Researcher: A tryptophan on a strand stands out at this site, near a helical surface rich in arginine. The target is a Fur family transcriptional regulator from Pseudomonadota, and the binder is an 83-residue minibinder.

Target: MNSPSFLARAEVLITETGSRLTGARVRVLGFLLAQQAAVTHHDIEGALGGAEKIDRVTLYRTLDWLVAQGLAHKMMSEDRVWRFRANESAAAHRQHAHFKCERCATMICLGGMAAAAKSLALPPGYRALEVEMTVKGLCPACA

Starting binder: SRAERERAKARIYQEYARLTDALFEEMIRRGDEFDRRFAEMRAAGASEEALEELAEREREFKREMDRRADRLAKEHGERYERQ

The two are predicted to dock like this:
Amino acid sequence: MNSPSFLARAEVLITETGSRLTGARVRVLGFLLAQQAAVTHHDIEGALGGAEKIDRVTLYRTLDWLVAQGLAHKMMSEDRVWRFRANESAAAHRQHAHFKCERCATMICLGGMAAAAKSLALPPGYRALEVEMTVKGLCPACA
Amino acid sequence: SRAERERAKARIYQEYARLTDALFEEMIRRGDEFDRRFAEMRAAGASEEALEELAEREREFKREMDRRADRLAKEHGERYERQ
Repeated sequence: MNSPSFLARAEVLITETGSRLTGARVRVLGFLLAQQAAVTHHDIEGALGGAEKIDRVTLYRTLDWLVAQGLAHKMMSEDRVWRFRANESAAAHRQHAHFKCERCATMICLGGMAAAAKSLALPPGYRALEVEMTVKGLCPACA
Repeated sequence: SRAERERAKARIYQEYARLTDALFEEMIRRGDEFDRRFAEMRAAGASEEALEELAEREREFKREMDRRADRLAKEHGERYERQ
């Protein structure tokens, strides 16, 4: 169900990591690249069904791998369901904003802020591999 | 009241998210263990039959994870609808 151009982009991005191409890696990343919003694992399973269906264990291992490589990030939306999104550029580092409720300790990724162009002024020679931001407050249930 | 129902729904979602996170972590951990076992057996020169037996155990593991994930989703849906 992925467009051939998104599959080709996925292959390039995976190859740039120095990692092996697998059918699951290419198909899952290609699907995420084609989406305009973060999607659930159910959305991914539904889209990638059929003759080459990816089982859940392989899917979650693949998603975990993509997140570890900085090719995707996961977030918990207001409905408290995990969602996944491809990073918006090949050069994007894992940049995440999280909200933590001080009452119930619920923790969510703030969608749309993870790839924010929030410049980090680093000294010469220093490279950021990951940037995390935590907003602390009260969730709707605790407010 | 409406506020009480929304808080109850939020707690149900939080528990579902916690349980699914734990299940996903188990999927990753055990999948890594299978990969290590395959690598060890190959390095030791294990027979094709031994490798196939491990592969079948991995398929069984995957089926069990699917069943547990389906059960969690169904139970969550039923609890949510009762609110």

Modeller: Every structure and every statement about binding here is computed rather than measured.

Researcher: Up, down, or flat: binding after F24D?

Modeller: Down, by prediction. F24, on the binder's first helix, rests against target Y60, and the mutant has no reliable pose. A short, charged aspartate is probably a poor substitute for that aromatic contact.

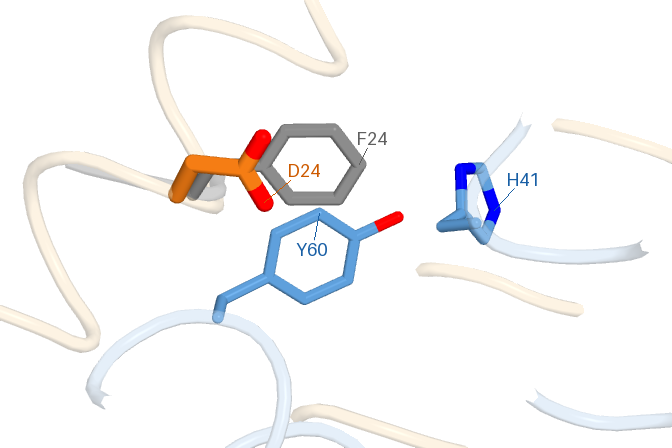
F24D on the earlier pose near target H41 and Y60, with the old side chain gray, the new orange and target residues blue. Each close-up shows one of several predicted models, with close polar atoms joined by dashes; the discussion ignores those that don't recur across predictions.

Researcher: Give me a call on F24D, I28K and G31M: keep, cut, or indifferent?

Modeller: Cut; predicted binding worsens, with no dependable placement. Binder I28 lies against target D64, and G31's backbone hydrogen-bonds to target R61. F24D already hurts alone, so the other swaps can't be judged.

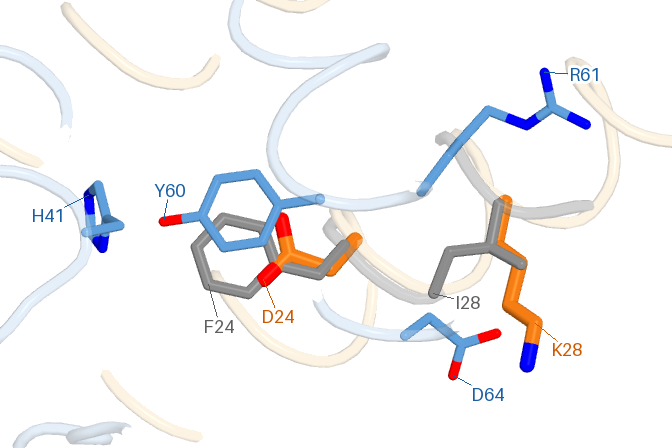
F24D and I28K on the earlier pose, near target Y60, R61 and D64.

Researcher: Does the D32R, K62S mutant enhance binding?

Modeller: No, modelled binding falls and the pose is uncertain. Binder D32 forms a salt bridge with target R61, as does second-helix K62 with target D55. Arginine could repel R61, and serine can't supply lysine's charge.

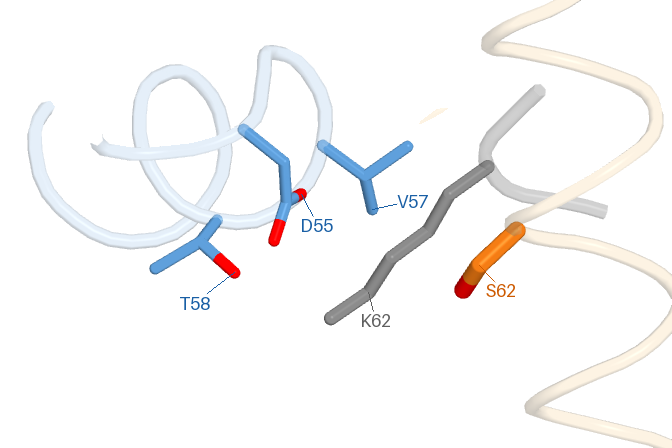
K62S near target D55 and V57.

Researcher: Is binding gained or reduced with I28H and K62Y?

Modeller: Reduced, in the prediction, with no settled pose. Histidine changes the shape and polarity beside target D64, while tyrosine removes the charge facing target D55. Either could matter.

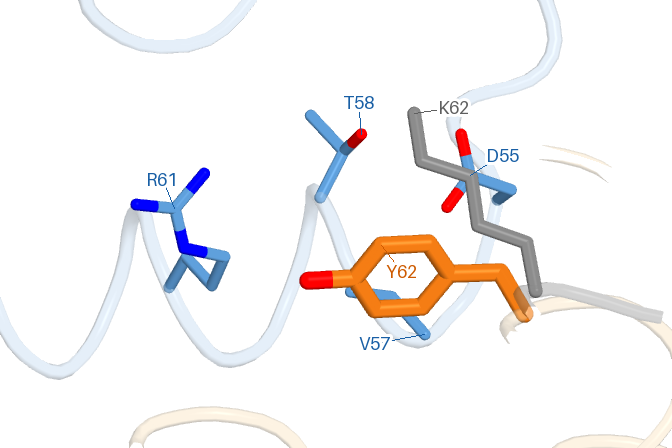
K62Y on the earlier pose, near target D55, V57 and R61.

Researcher: Does K62F retain less affinity than the running best?

Modeller: Yes, it's predicted to retain less, and docks unconvincingly. Lysine lays its chain against target V57 and pairs its tip with target D55. A rigid, uncharged ring presumably can't do both.

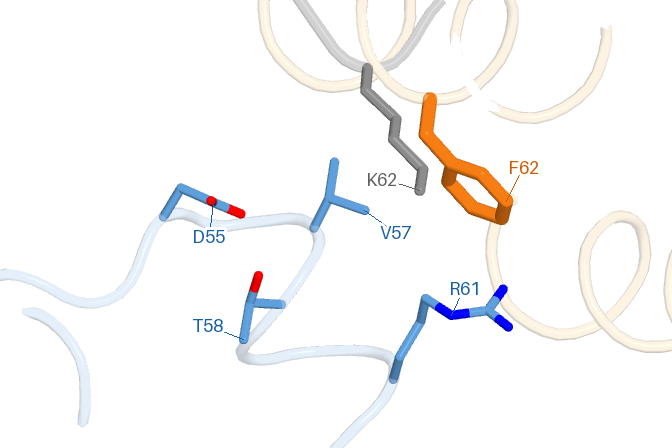
K62F near target D55, V57 and R61.

Researcher: What is the expected outcome of D70Y?

Modeller: Probably diminished binding, with no trustworthy pose. D70, on the binder's second helix, forms a salt bridge with target R56, suggesting that charge serves better here than an aromatic ring.

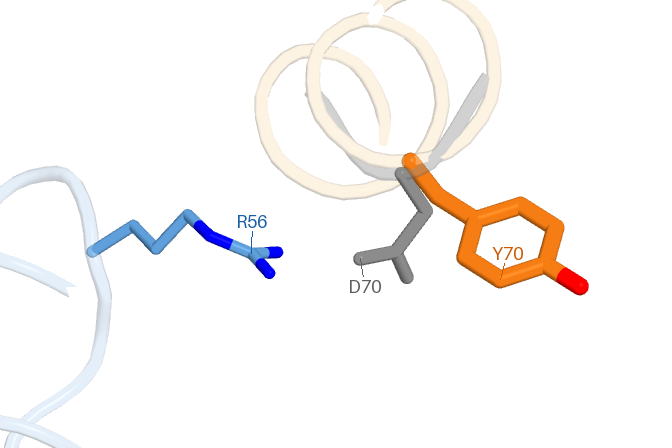
D70Y on the earlier pose, near target R56.

Researcher: Up, down, or flat after F24W, M27G and F61A?

Modeller: Predicted down, and the placement is unresolved. Binder M27 covers target R56, V57 and Y60, and binder F61 also meets V57. Shrinking both may hollow out the interface, while tryptophan may crowd Y60.

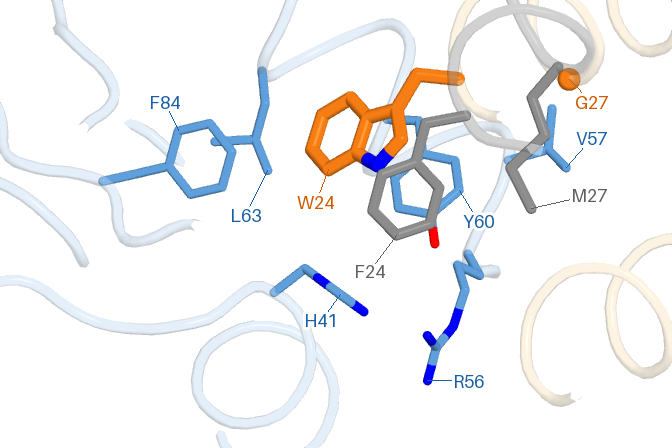
F24W and M27G near target R56, V57 and Y60.

Researcher: Your call on A73K: keep, cut, or indifferent?

Modeller: Keep; predicted binding improves, making this the running best. The second-helix alanine has no consistent target contact, and lysine only grazes target H42. The contacts don't explain the gain.

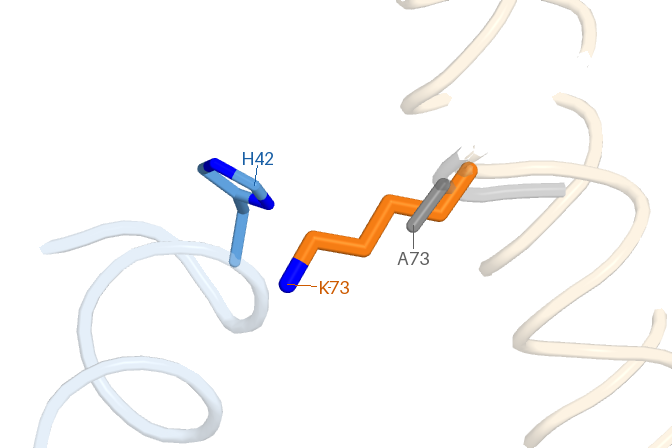
A73K near target H42, with the old binder laid onto the new pose.

Researcher: Does Q14M enhance binding?

Modeller: No, computed binding drops, without a firm pose. In the running best, first-helix Q14 sits against D79 in a target loop. A polar amide may suit that acidic neighbour better than methionine does.

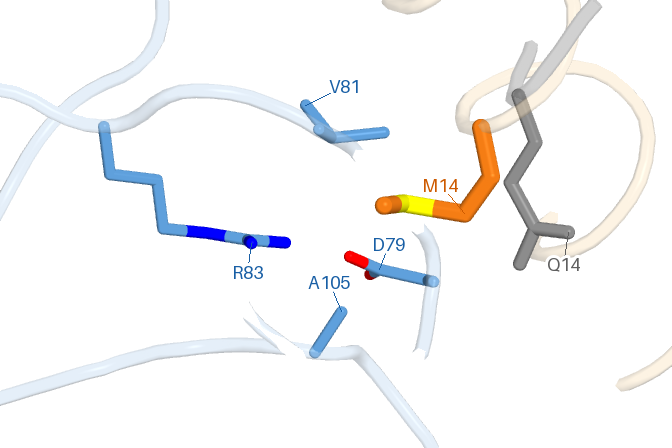
Q14M near target D79 and V81.

Researcher: Gained or reduced with I28F, E64D and K73A?

Modeller: Sharply reduced, by prediction, with no credible pose. Binder I28 fits against target R61 and D64, where a ring may be too bulky. Binder E64 has no stable contact, and K73A undoes the earlier gain. Their shares can't be separated.

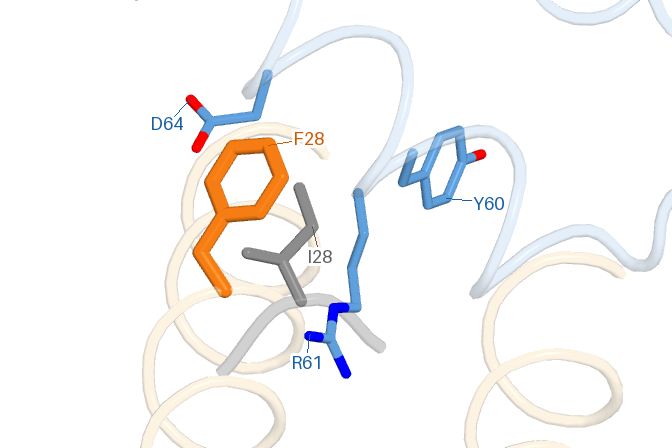
I28F near target Y60, R61 and D64.

Researcher: Does R18T, M27F and D32G retain less affinity than the running best?

Modeller: Yes, far less in the model, which can't place it reliably. Binder R18 has no lasting target contact. Phenylalanine stiffens the side chain against target R56 and V57, while glycine removes a bridge to target R61 and may loosen the helix.

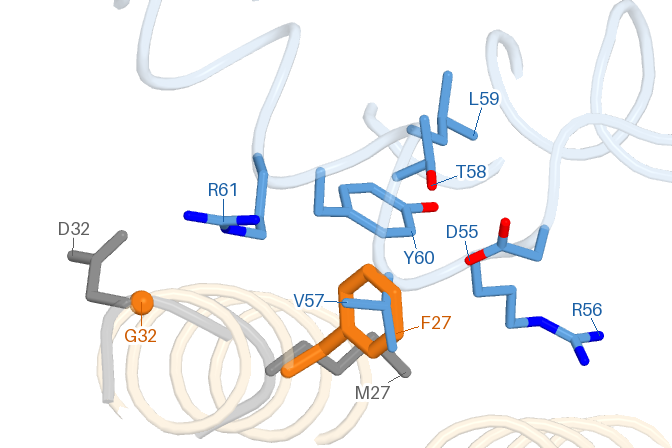
M27F and D32G on the earlier pose, near target R56, V57 and R61.

Researcher: What do you expect from D32A and K62I?

Modeller: Probably much weaker binding, with an uncertain pose. Both swaps remove charges, the partners of target R61 and D55. Isoleucine's hydrophobicity beside target V57 apparently doesn't compensate.

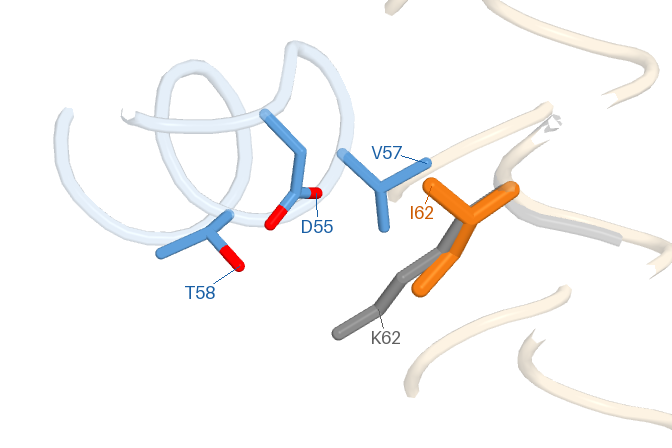
K62I on the earlier pose, near target D55 and V57.

Researcher: Up, down, or flat after T20M and D21E?

Modeller: Up, by prediction, and both join the running best. On the first helix, methionine gives up threonine's hydrogen bond to target H41 but still lies against it. D21 only brushes target H41 and W82, whereas glutamate rests on W82 and forms a salt bridge with target K74. Extra reach may help, though neither swap is isolated.

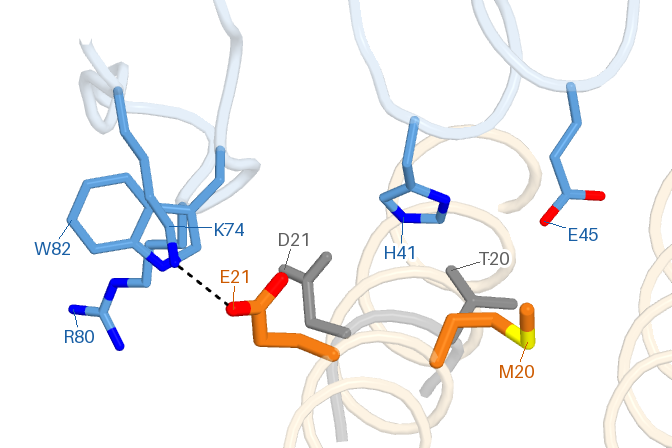
T20M and D21E near target H41, K74 and W82.

Researcher: Keep, cut, or indifferent on A17H, D66E and A69G?

Modeller: Keep; modelled binding improves, so all three enter the running best. Binder A17 touches target V81; histidine also reaches target T40 and H41, hydrogen-bonding to H41. Binder D66 bridges to target R56; glutamate adds target K53 and backbone hydrogen bonding with R56, despite approaching the like-charged target D55. Glycine retains little of alanine's contact with R56, and binder K62 loses D55. The longer side chains plausibly outweigh those costs.

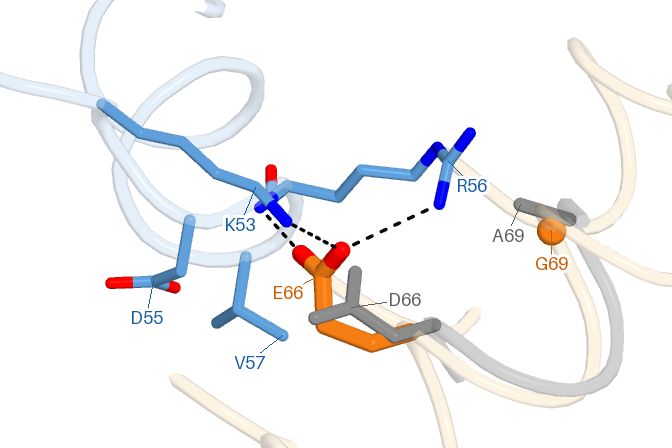
D66E and A69G near target K53, D55 and R56.

Researcher: Does the E21D, D35N, E66Q mutant enhance binding?

Modeller: No, predicted binding falls steeply, with no secure pose. Aspartate shortens the reach toward target W82. The two amides remove the charges that pair binder D35 with target R61 and binder E66 with target K53 and R56, a likely combined cost.

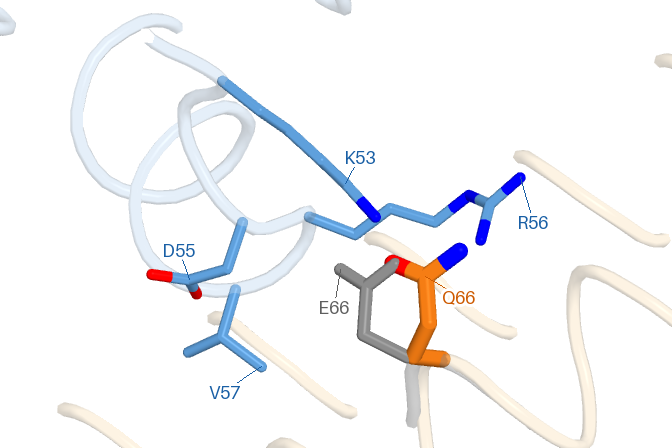
E66Q on the earlier pose, near target K53 and R56.

Researcher: Gained or reduced with E21Q and K62Y?

Modeller: Greatly reduced, in the prediction. Glutamine keeps target W82, adds V81 and hydrogen-bonds to the target backbone at R80 and W82. Tyrosine keeps target V57 and adds R61. Elsewhere, binder M20 gains target R56, and binder F24 and E25 gain W82. But binder Q14 and G31 lose their hydrogen bonds to target D79 and R61, and binder M27 leaves R56. The binder seems to shift, so new contacts needn't mean a better fit.

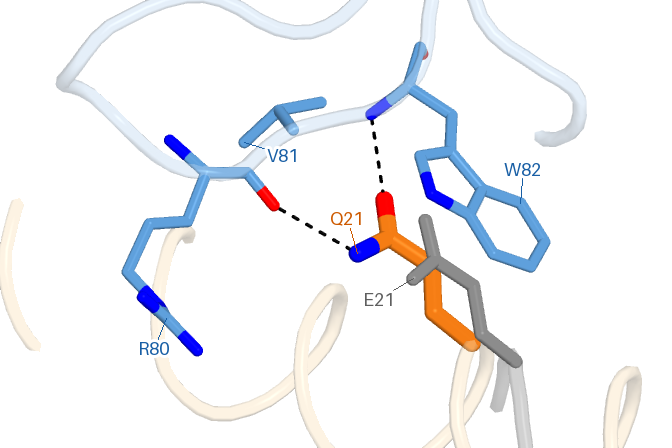
E21Q near target R80, V81 and W82.

Researcher: Does H17Q, D32Q and E66H retain less affinity than the running best?

Modeller: Yes, far less is predicted, and the pose is unreliable. The swaps remove the ring beside target H41 and acids pairing with target R61, K53 and R56. No single loss can be blamed.

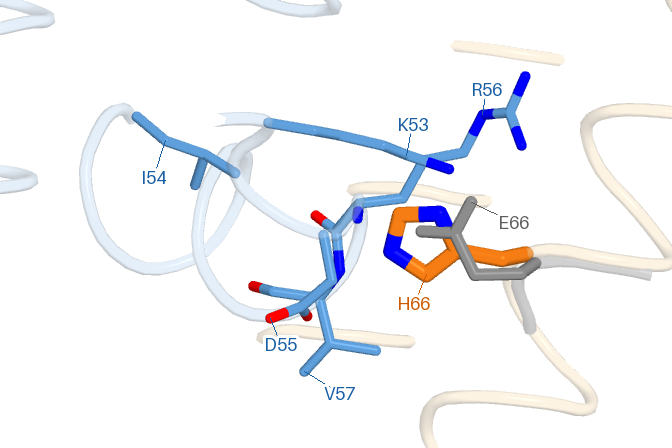
E66H on the earlier pose, near target K53 and R56.

Researcher: Which design is best overall?

Modeller: The one carrying A17H, T20M, D21E, D66E, A69G and A73K. Its predicted binding is far better than the start's, and its modelled interface is confident.

Final binder: SRAERERAKARIYQEYHRLMEALFEEMIRRGDEFDRRFAEMRAAGASEEALEELAEREREFKREMERRGDRLKKEHGERYERQ

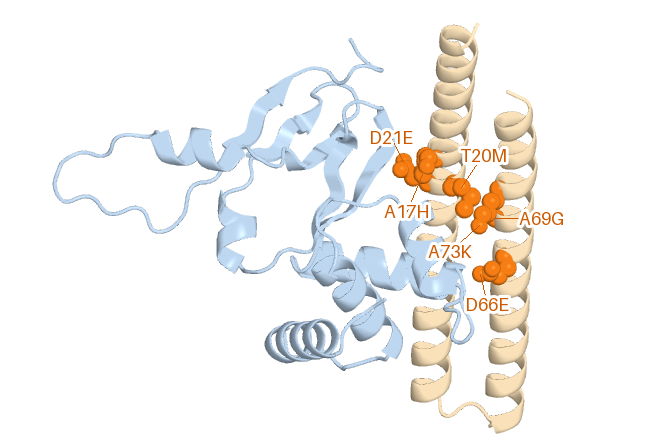
The final complex, with the target pale blue, the binder pale orange and changed side chains as orange spheres.

Researcher: What does this target want from a binder?

Modeller: The predictions favor acids facing its basic residues: binder D32 and D35 at target R61, binder E66 at target K53 and R56, and binder D70 at R56. They favor a hydrophobic centre, with binder F24 on target H41 and Y60, binder I28 on target R61 and D64, and binder M27, F61 and M65 around target V57, joined by K62's flexible chain. Toward the target's H41, V81 and W82, they favor the reach of binder H17, M20 and E21, with polar Q14 at target D79. Lysine is favored at binder position 73, for unclear reasons.

They disfavor removing those acids, thinning the centre, aspartate at binder position 24 and rings at 62. The evidence is firmest for F24, K62, D70, Q14 and K73, where swaps appear alone.